Biochemist: This site on a toxin from Azospirillum mixes exposed strand backbone, charged side chains and hydrophobic patches. How does a nanobody cover the greasy parts while satisfying the polar ones?

The target sequence is MHCWDDAKNEANRAKHGIDFAAAVLVFEALTVEFEVADSLARYGEVRLNAFGTIADRLFLCVYTPRCGWRHIISLRRASKKEVQLYG

The starting nanobody is QVQLQESGGGLVQPGGSLRLSCAASGSSISSNLVGWYRQVPGKERELVATIAGNGRTSFADSARGRFTISRGNAKNTVYLQMNNLKPEDTAVYYCWSLDTDSGLTATWGQGTQVTVSS

Predicted complex (target, then binder):
């Protein structure tokens, strides 16, 4: 299940126009999931890239797993390059 | 735009039940993804339950088996039935709604307090 910091969600809405509540849709239609390169060394935590489809468009949710929960860090539409690689 | 008003919170003893309501006005939420999050002050907001436009539901592990989520026959309302409440369920409960056809910006209610105290 999902959790997040309200301030990060506000920043994500301001930057991308997307509320973290939409992350549930990414995981319902997940296409691929893999670790962010060197995330433990860079951030002190394991981070995962989750790509999933919402209304025929690919989205990226970045999160860190915490005790069986997904702590949402960012949620955005996938770039054109990411669509080519992971779509 | 849609506006959401939660109700049904209150003080209840452990083992008790509450039914939360999320009434929408301004536009229909019958096709929207709707759900409940909860927040203890100073903590992160946590998903509790969701109901999709097609009726598919999902629950946090802490809520599974104790809570149910449904749409009301009176339309434009979503309910969270909470049974066998525990002190750990004490939080502000927020309703939210997302219209996946028009955008991914959610509308949030103002929250309703649930307090489970021995």
């Amino acid at each position: 299940m999902h959790c997040w910091d309200d301030a990060k969600n506000e920043a994500n809405r301001a930057k991308h126009g997307i509320d973290f509540a939409a992350a549930v849709l990414v995981f319902e239609a997940l296409t691929v999931e893999f670790e962010v390169a060197d995330s433990l060394a860079r951030y002190g935590e394991v981070r995962l890239n989750a790509f999933g489809t919402i209304a025929d468009r690919l989205f990226l949710c970045v999160y860190t797993p915490r005790c069986g929960w997904r702590h949402i860090i960012s949620l955005r539409r996938a770039s054109k390059k990411e669509v080519q690689l992971y779509g | 735009q849609v506006q959401l008003q939660e109700s049904g919170g209150g003080l209840v003893q452990p083992g008790g039940s509450l039914r939360l309501s999320c009434a929408a006005s301004g536009s229909s939420i019958s096709s929207n993804l709707v759900g409940w999050y909860r927040q203890v002050p100073g903590k992160e907001r946590e998903l509790v339950a969701t109901i999709a436009g097609n009726g598919r539901t999902s629950f946090a592990d802490s809520a599974r088996g104790r809570f149910t989520i449904s749409r009301g026959n009176a339309k434009n309302t979503v309910y969270l039935q909470m049974n066998n409440l525990k002190p750990e369920d004490t939080a502000v409960y927020y309703c939210w709604s997302l219209d996946t056809d028009s955008g991914l910006t959610a509308t949030w209610g103002q929250g309703t307090q649930v307090t489970v105290s021995s």

Structural biologist: All structures and outcomes here come from computation, not experiment. Numbering is sequential along each chain, with no antibody scheme. At the start, the binder's framework pairs with the target's N-terminal strand, while CDR3 lies across a loop and the neighboring helix. Each candidate is compared with the baseline, the best design so far.

Biochemist: What happens with L98->N and T105->V, both in CDR3?

Structural biologist: Computed binding goes down sharply, and the model cannot place the binder reliably. In the baseline, L98 rests on target A22 and T105 hydrogen-bonds to the backbone of target G17. Asparagine brings polarity to a nonpolar contact and valine lacks the hydroxyl, so either could be responsible.

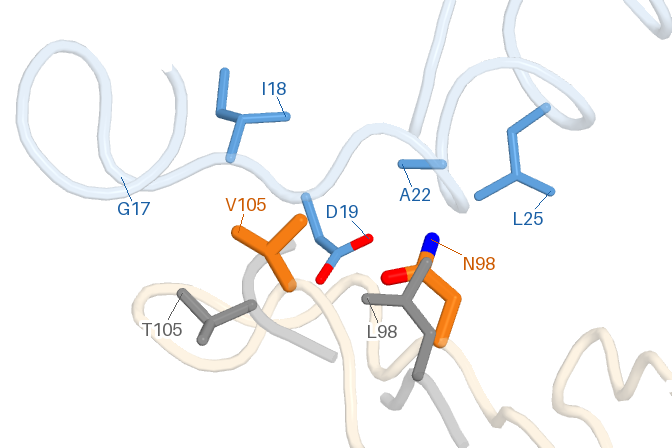
L98->N and T105->V near target G17, D19 and A22, with old side chains gray, new ones orange and target residues blue. Each close-up shows one of several predicted models, with close polar atoms joined by dashes; the discussion ignores those that don't recur across predictions.

Biochemist: And S58->G with F59->Y, in CDR2?

Structural biologist: Predicted affinity is essentially unchanged, so the baseline stays. Binder S58 has no stable contact, and glycine only grazes target M1, as does either ring at 59. Binder T105 also loses its bond to target G17, suggesting that bond contributes little.

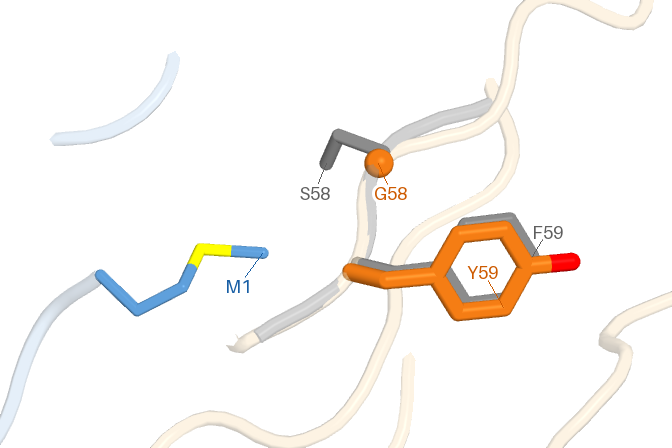
S58->G and F59->Y beside target M1.

Biochemist: What about L33->M in CDR1 with L98->R?

Structural biologist: This candidate is much less likely to bind, by the model, and has no dependable pose. The two leucines cover L25 and A22 on the target helix. Arginine's charge may suit that nonpolar surface poorly, though methionine's part cannot be separated.

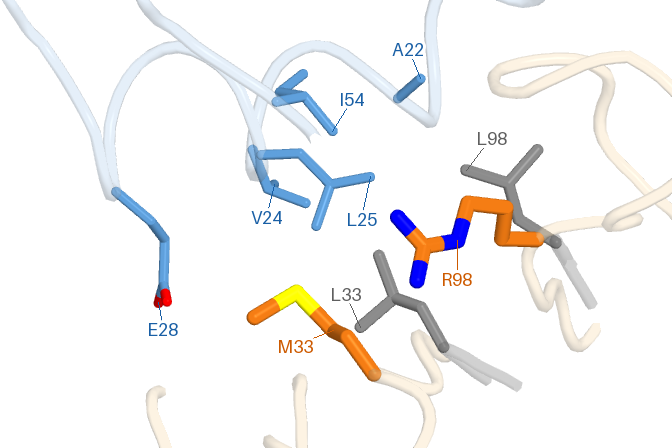
L33->M and L98->R with target A22, V24 and L25.

Biochemist: How do W96->S and L98->F fare in CDR3?

Structural biologist: Predicted affinity is much higher, and this becomes the baseline. W96 lies against target A21, which serine only brushes. But where leucine reaches just A22, F98 spans target A21, A22 and L25. Small alanines leave a surface that suits a flat ring, and removing tryptophan may make room for it, although neither replacement is tested alone.

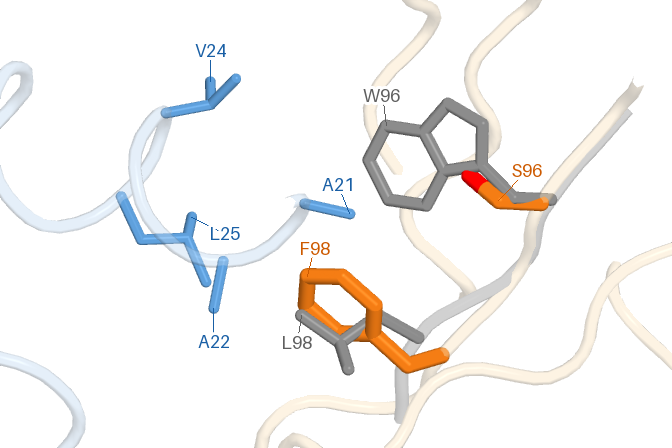
W96->S and L98->F against target A21, A22 and L25.

Biochemist: What comes of L104->I and T105->D, further along that loop?

Structural biologist: The pair is computed to be strongly unfavorable. Binder L104 nestles among target I18, A22, I54 and F59, and its backbone hydrogen-bonds to that of target D19. Isoleucine loses A22 and that bond, perhaps because it branches nearer the main chain. Aspartate gives up threonine's light contacts and may be repelled by D19.

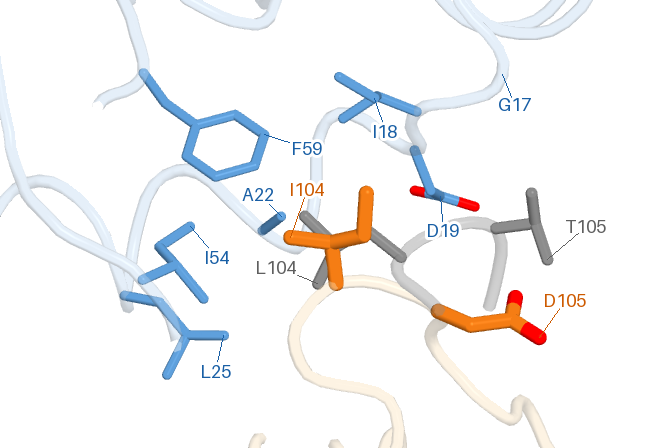
L104->I and T105->D with target I18, D19, A22, I54 and F59.

Biochemist: Suppose S58->G is combined with T105->V?

Structural biologist: Computed binding goes down, so neither is kept. Glycine loses serine's faint contact with target M1. Valine settles against target G17, whereas threonine skims target R13, G17 and D19. These small shifts do not clearly explain the decline.

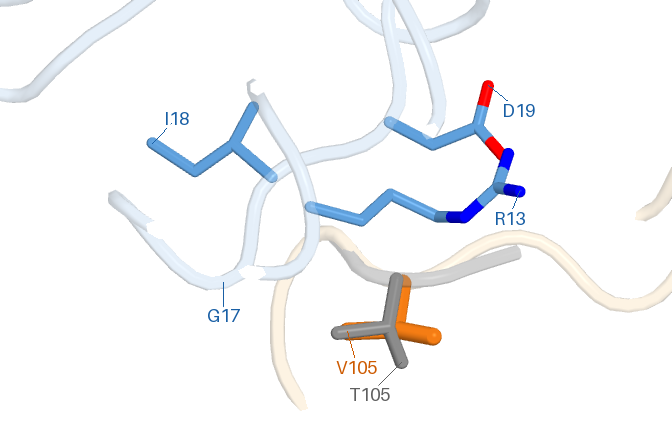
T105->V near target R13, G17 and D19.

Biochemist: And the binder's F59->Y with L104->Q?

Structural biologist: Predicted affinity is far lower, with no trustworthy pose. Binder F59 hardly reaches target M1, so suspicion falls on glutamine, whose amide would find few hydrogen-bond partners among the hydrophobic side chains around L104.

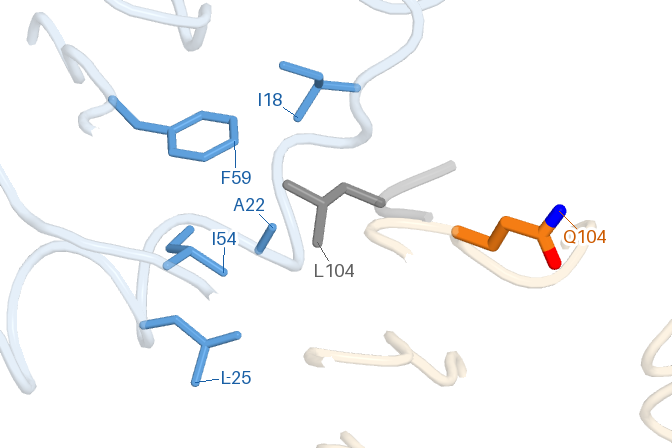
L104->Q with target I18, A22, I54 and F59.

Biochemist: What does A106->Q do by itself in CDR3?

Structural biologist: It makes the nanobody much less likely to bind, by the model. A106 sits against target D19, and its backbone hydrogen-bonds to target R13. With glutamine the binder adopts a different pose, where this residue has no lasting contact. The longer side chain probably does not fit the original arrangement.

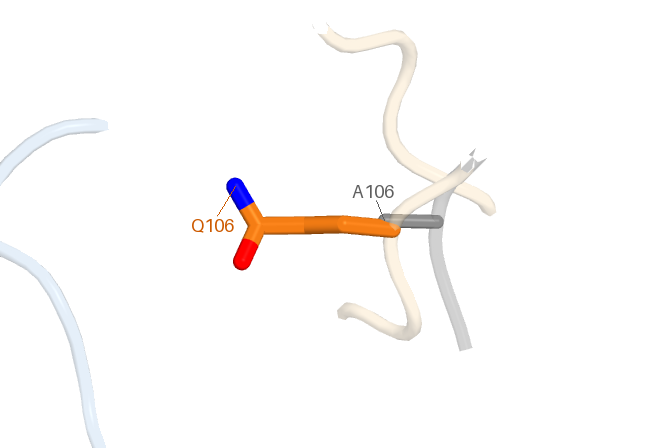
A106->Q with the old binder laid onto the new pose, and no target residue close enough to draw.

Biochemist: How about F59->V in the binder's CDR2?

Structural biologist: Computed binding holds roughly level, and the baseline stands. Valine grazes target M1 just as phenylalanine does, so the ring seems to add little at this edge of the interface.

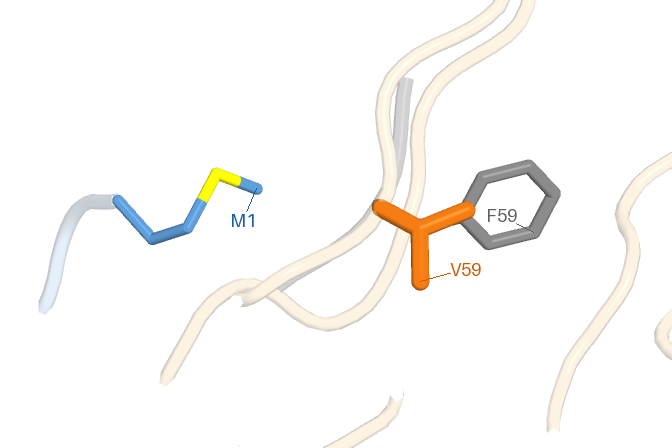
Binder F59->V beside target M1.

Biochemist: And F59->Y alone at that position?

Structural biologist: It is computed to be about neutral and is not adopted. Even the faint contact with target M1 fades. This tolerance points to L104->Q as the damaging member of the earlier pair.

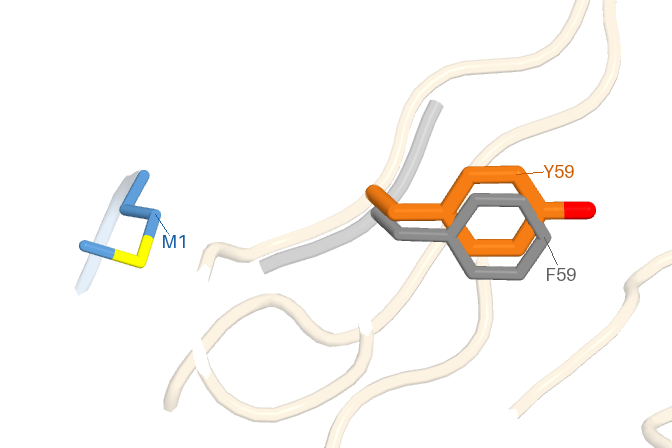
Binder F59->Y near target M1.

Biochemist: What is the effect of F98->Y with A106->G?

Structural biologist: Computed binding falls steeply, and the pose is uncertain. Tyrosine adds a hydroxyl to the ring covering target A21, A22 and L25. Glycine removes the methyl lying against target D19 and may loosen the backbone that bonds to target R13. Either could do the harm.

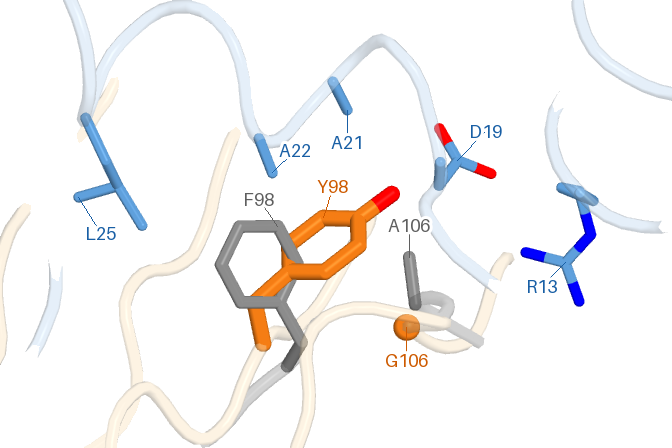
F98->Y and A106->G with target R13, D19, A21, A22 and L25.

Biochemist: Where do L33->N and F98->R lead?

Structural biologist: To lower predicted affinity. Asparagine gives up leucine's contact with target L25. Arginine still lies along target A21 and A22 and hydrogen-bonds to the A21 backbone, but it too leaves L25, while binder L104 slips off A22. One new hydrogen bond apparently cannot repay the lost hydrophobic cover.

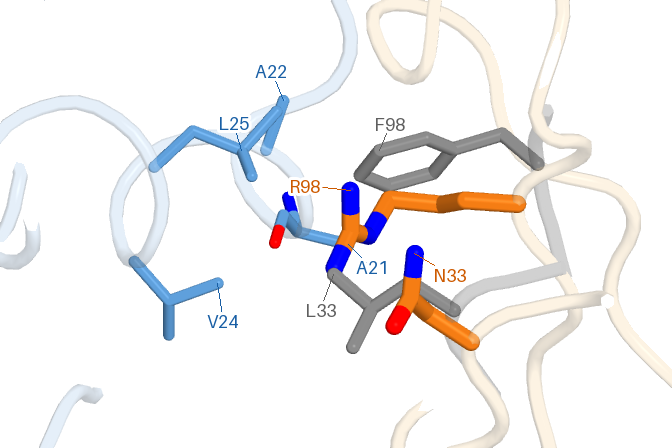
L33->N and F98->R with target A21, A22 and L25.

Biochemist: What if F98->Y comes with L104->V?

Structural biologist: The model finds this candidate far less likely to bind and settles on no reliable pose. Valine may be too short to reach as leucine does among target I18, A22, I54 and F59. Tyrosine again brings a hydroxyl to the helix contact, but without a candidate isolating it, its cost is unknown.

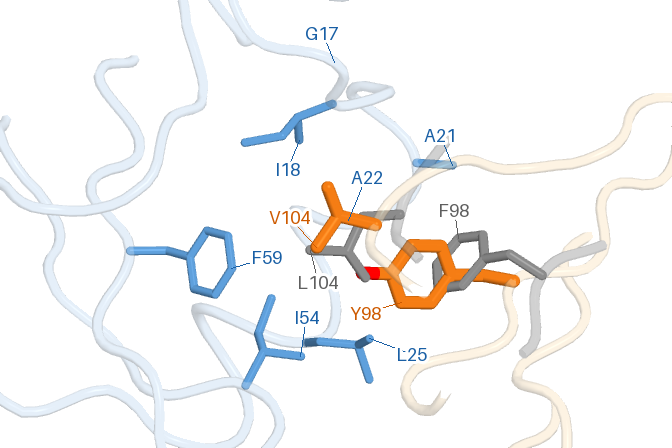
F98->Y and L104->V with target I18, A21, A22, L25, I54 and F59.

Biochemist: How do D101->R and T105->A do in CDR3?

Structural biologist: Computed binding goes up, and both enter the baseline. Neither residue at 101 makes a persistent contact, and alanine only brushes target G17 and D19, losing threonine's light touch on target R13. The contacts do not explain the gain. Charge reversal near the acidic target D19, or a smaller residue at 105, might help.

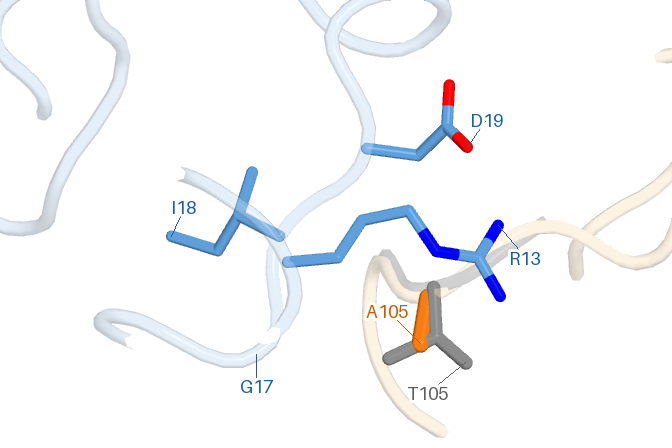
T105->A near target R13, G17 and D19.

Biochemist: And T100->P in the same loop?

Structural biologist: That replacement is computed to be favorable and is carried forward. In the baseline, threonine leans on target I54, whereas proline lies against target L25. Its nonpolar ring suits leucine, and its restricted backbone may steady CDR3.

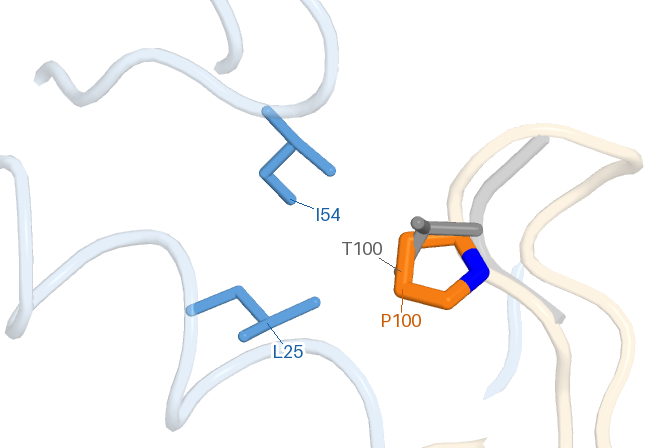
T100->P with target L25 and I54.

Biochemist: What does A106->L give?

Structural biologist: Much lower predicted affinity, and no convincing pose to inspect. Alanine fits against target D19 while its backbone bonds to target R13. Nonpolar leucine fares badly just as polar glutamine does, which suggests that space is the constraint.

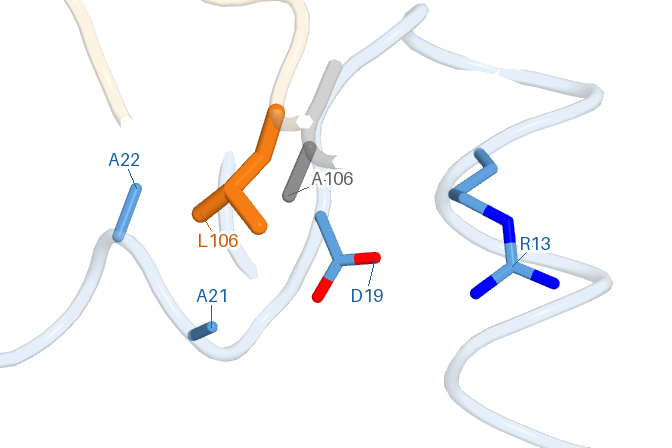
A106->L with target R13, D19, A21 and A22.

Biochemist: What about P100->W together with A106->H?

Structural biologist: They are computed to be highly unfavorable, leaving the binder's placement unresolved. Tryptophan displaces the compact proline from beside target L25, and histidine brings a ring to alanine's spot by target D19. Crowding at 106 could suffice, so tryptophan cannot be judged separately.

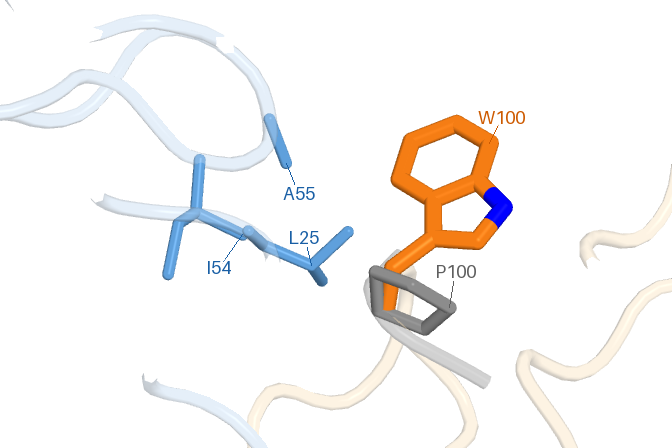
P100->W near target L25 and I54, with the variant laid onto the earlier design's pose.

Biochemist: And L104->G?

Structural biologist: Computed binding drops a long way. Glycine keeps the backbone bond to target D19 but loses leucine's contacts with target I18, A22, I54 and F59. Elsewhere, binder T50 gains target V24, while binder Y37 and F98 lose target A21 and binder E44 loses target C3. The leucine side chain appears to anchor the wider interface.

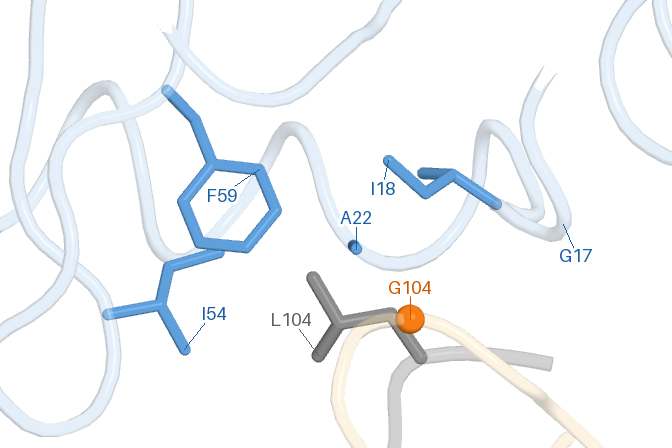
L104->G with target I18, A22, I54 and F59.

Biochemist: Which design comes out best overall?

Structural biologist: The one carrying W96->S, L98->F, T100->P, D101->R and T105->A. Its modelled interface is confident, and its predicted affinity is far higher than at the start.

Its sequence is QVQLQESGGGLVQPGGSLRLSCAASGSSISSNLVGWYRQVPGKERELVATIAGNGRTSFADSARGRFTISRGNAKNTVYLQMNNLKPEDTAVYYCSSFDPRSGLAATWGQGTQVTVSS

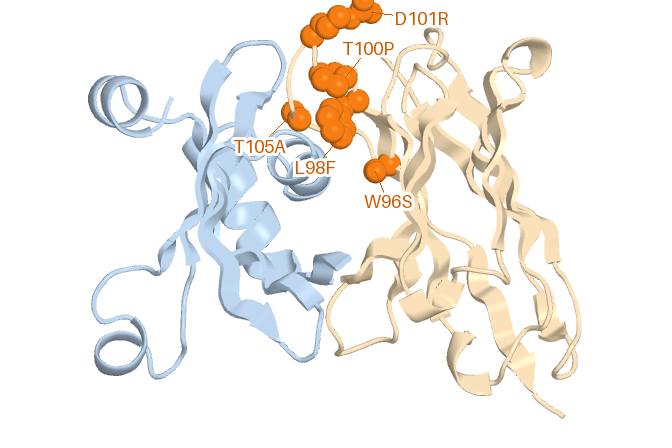
The final complex, with the target pale blue, the binder pale orange and side chains that differ from the start as orange spheres.

Biochemist: So what does this target want from a binder?

Structural biologist: The predictions favor a compact, hydrophobic CDR3 face. That means leucine at binder 104 among target I18, A22, I54 and F59, phenylalanine at 98 across target A21, A22 and L25, accompanied by serine at 96, and proline at 100 against L25. Alanine suits 106, beside target R13 and D19. R101 and A105 are favored as a pair, while binder 59 is tolerant.

Other contacts are modelled but never varied. Binder R45 and L47 pair their backbones with target W4 and H2, and binder W108 meets target W4 and D19. Binder E44, R45 and R56 form salt bridges with target R66, D6 and E28, respectively.

The predictions argue against bulk at 106, against shortening, rebranching or adding polarity to L104, and, less certainly because those replacements come in pairs, against polar groups at 98.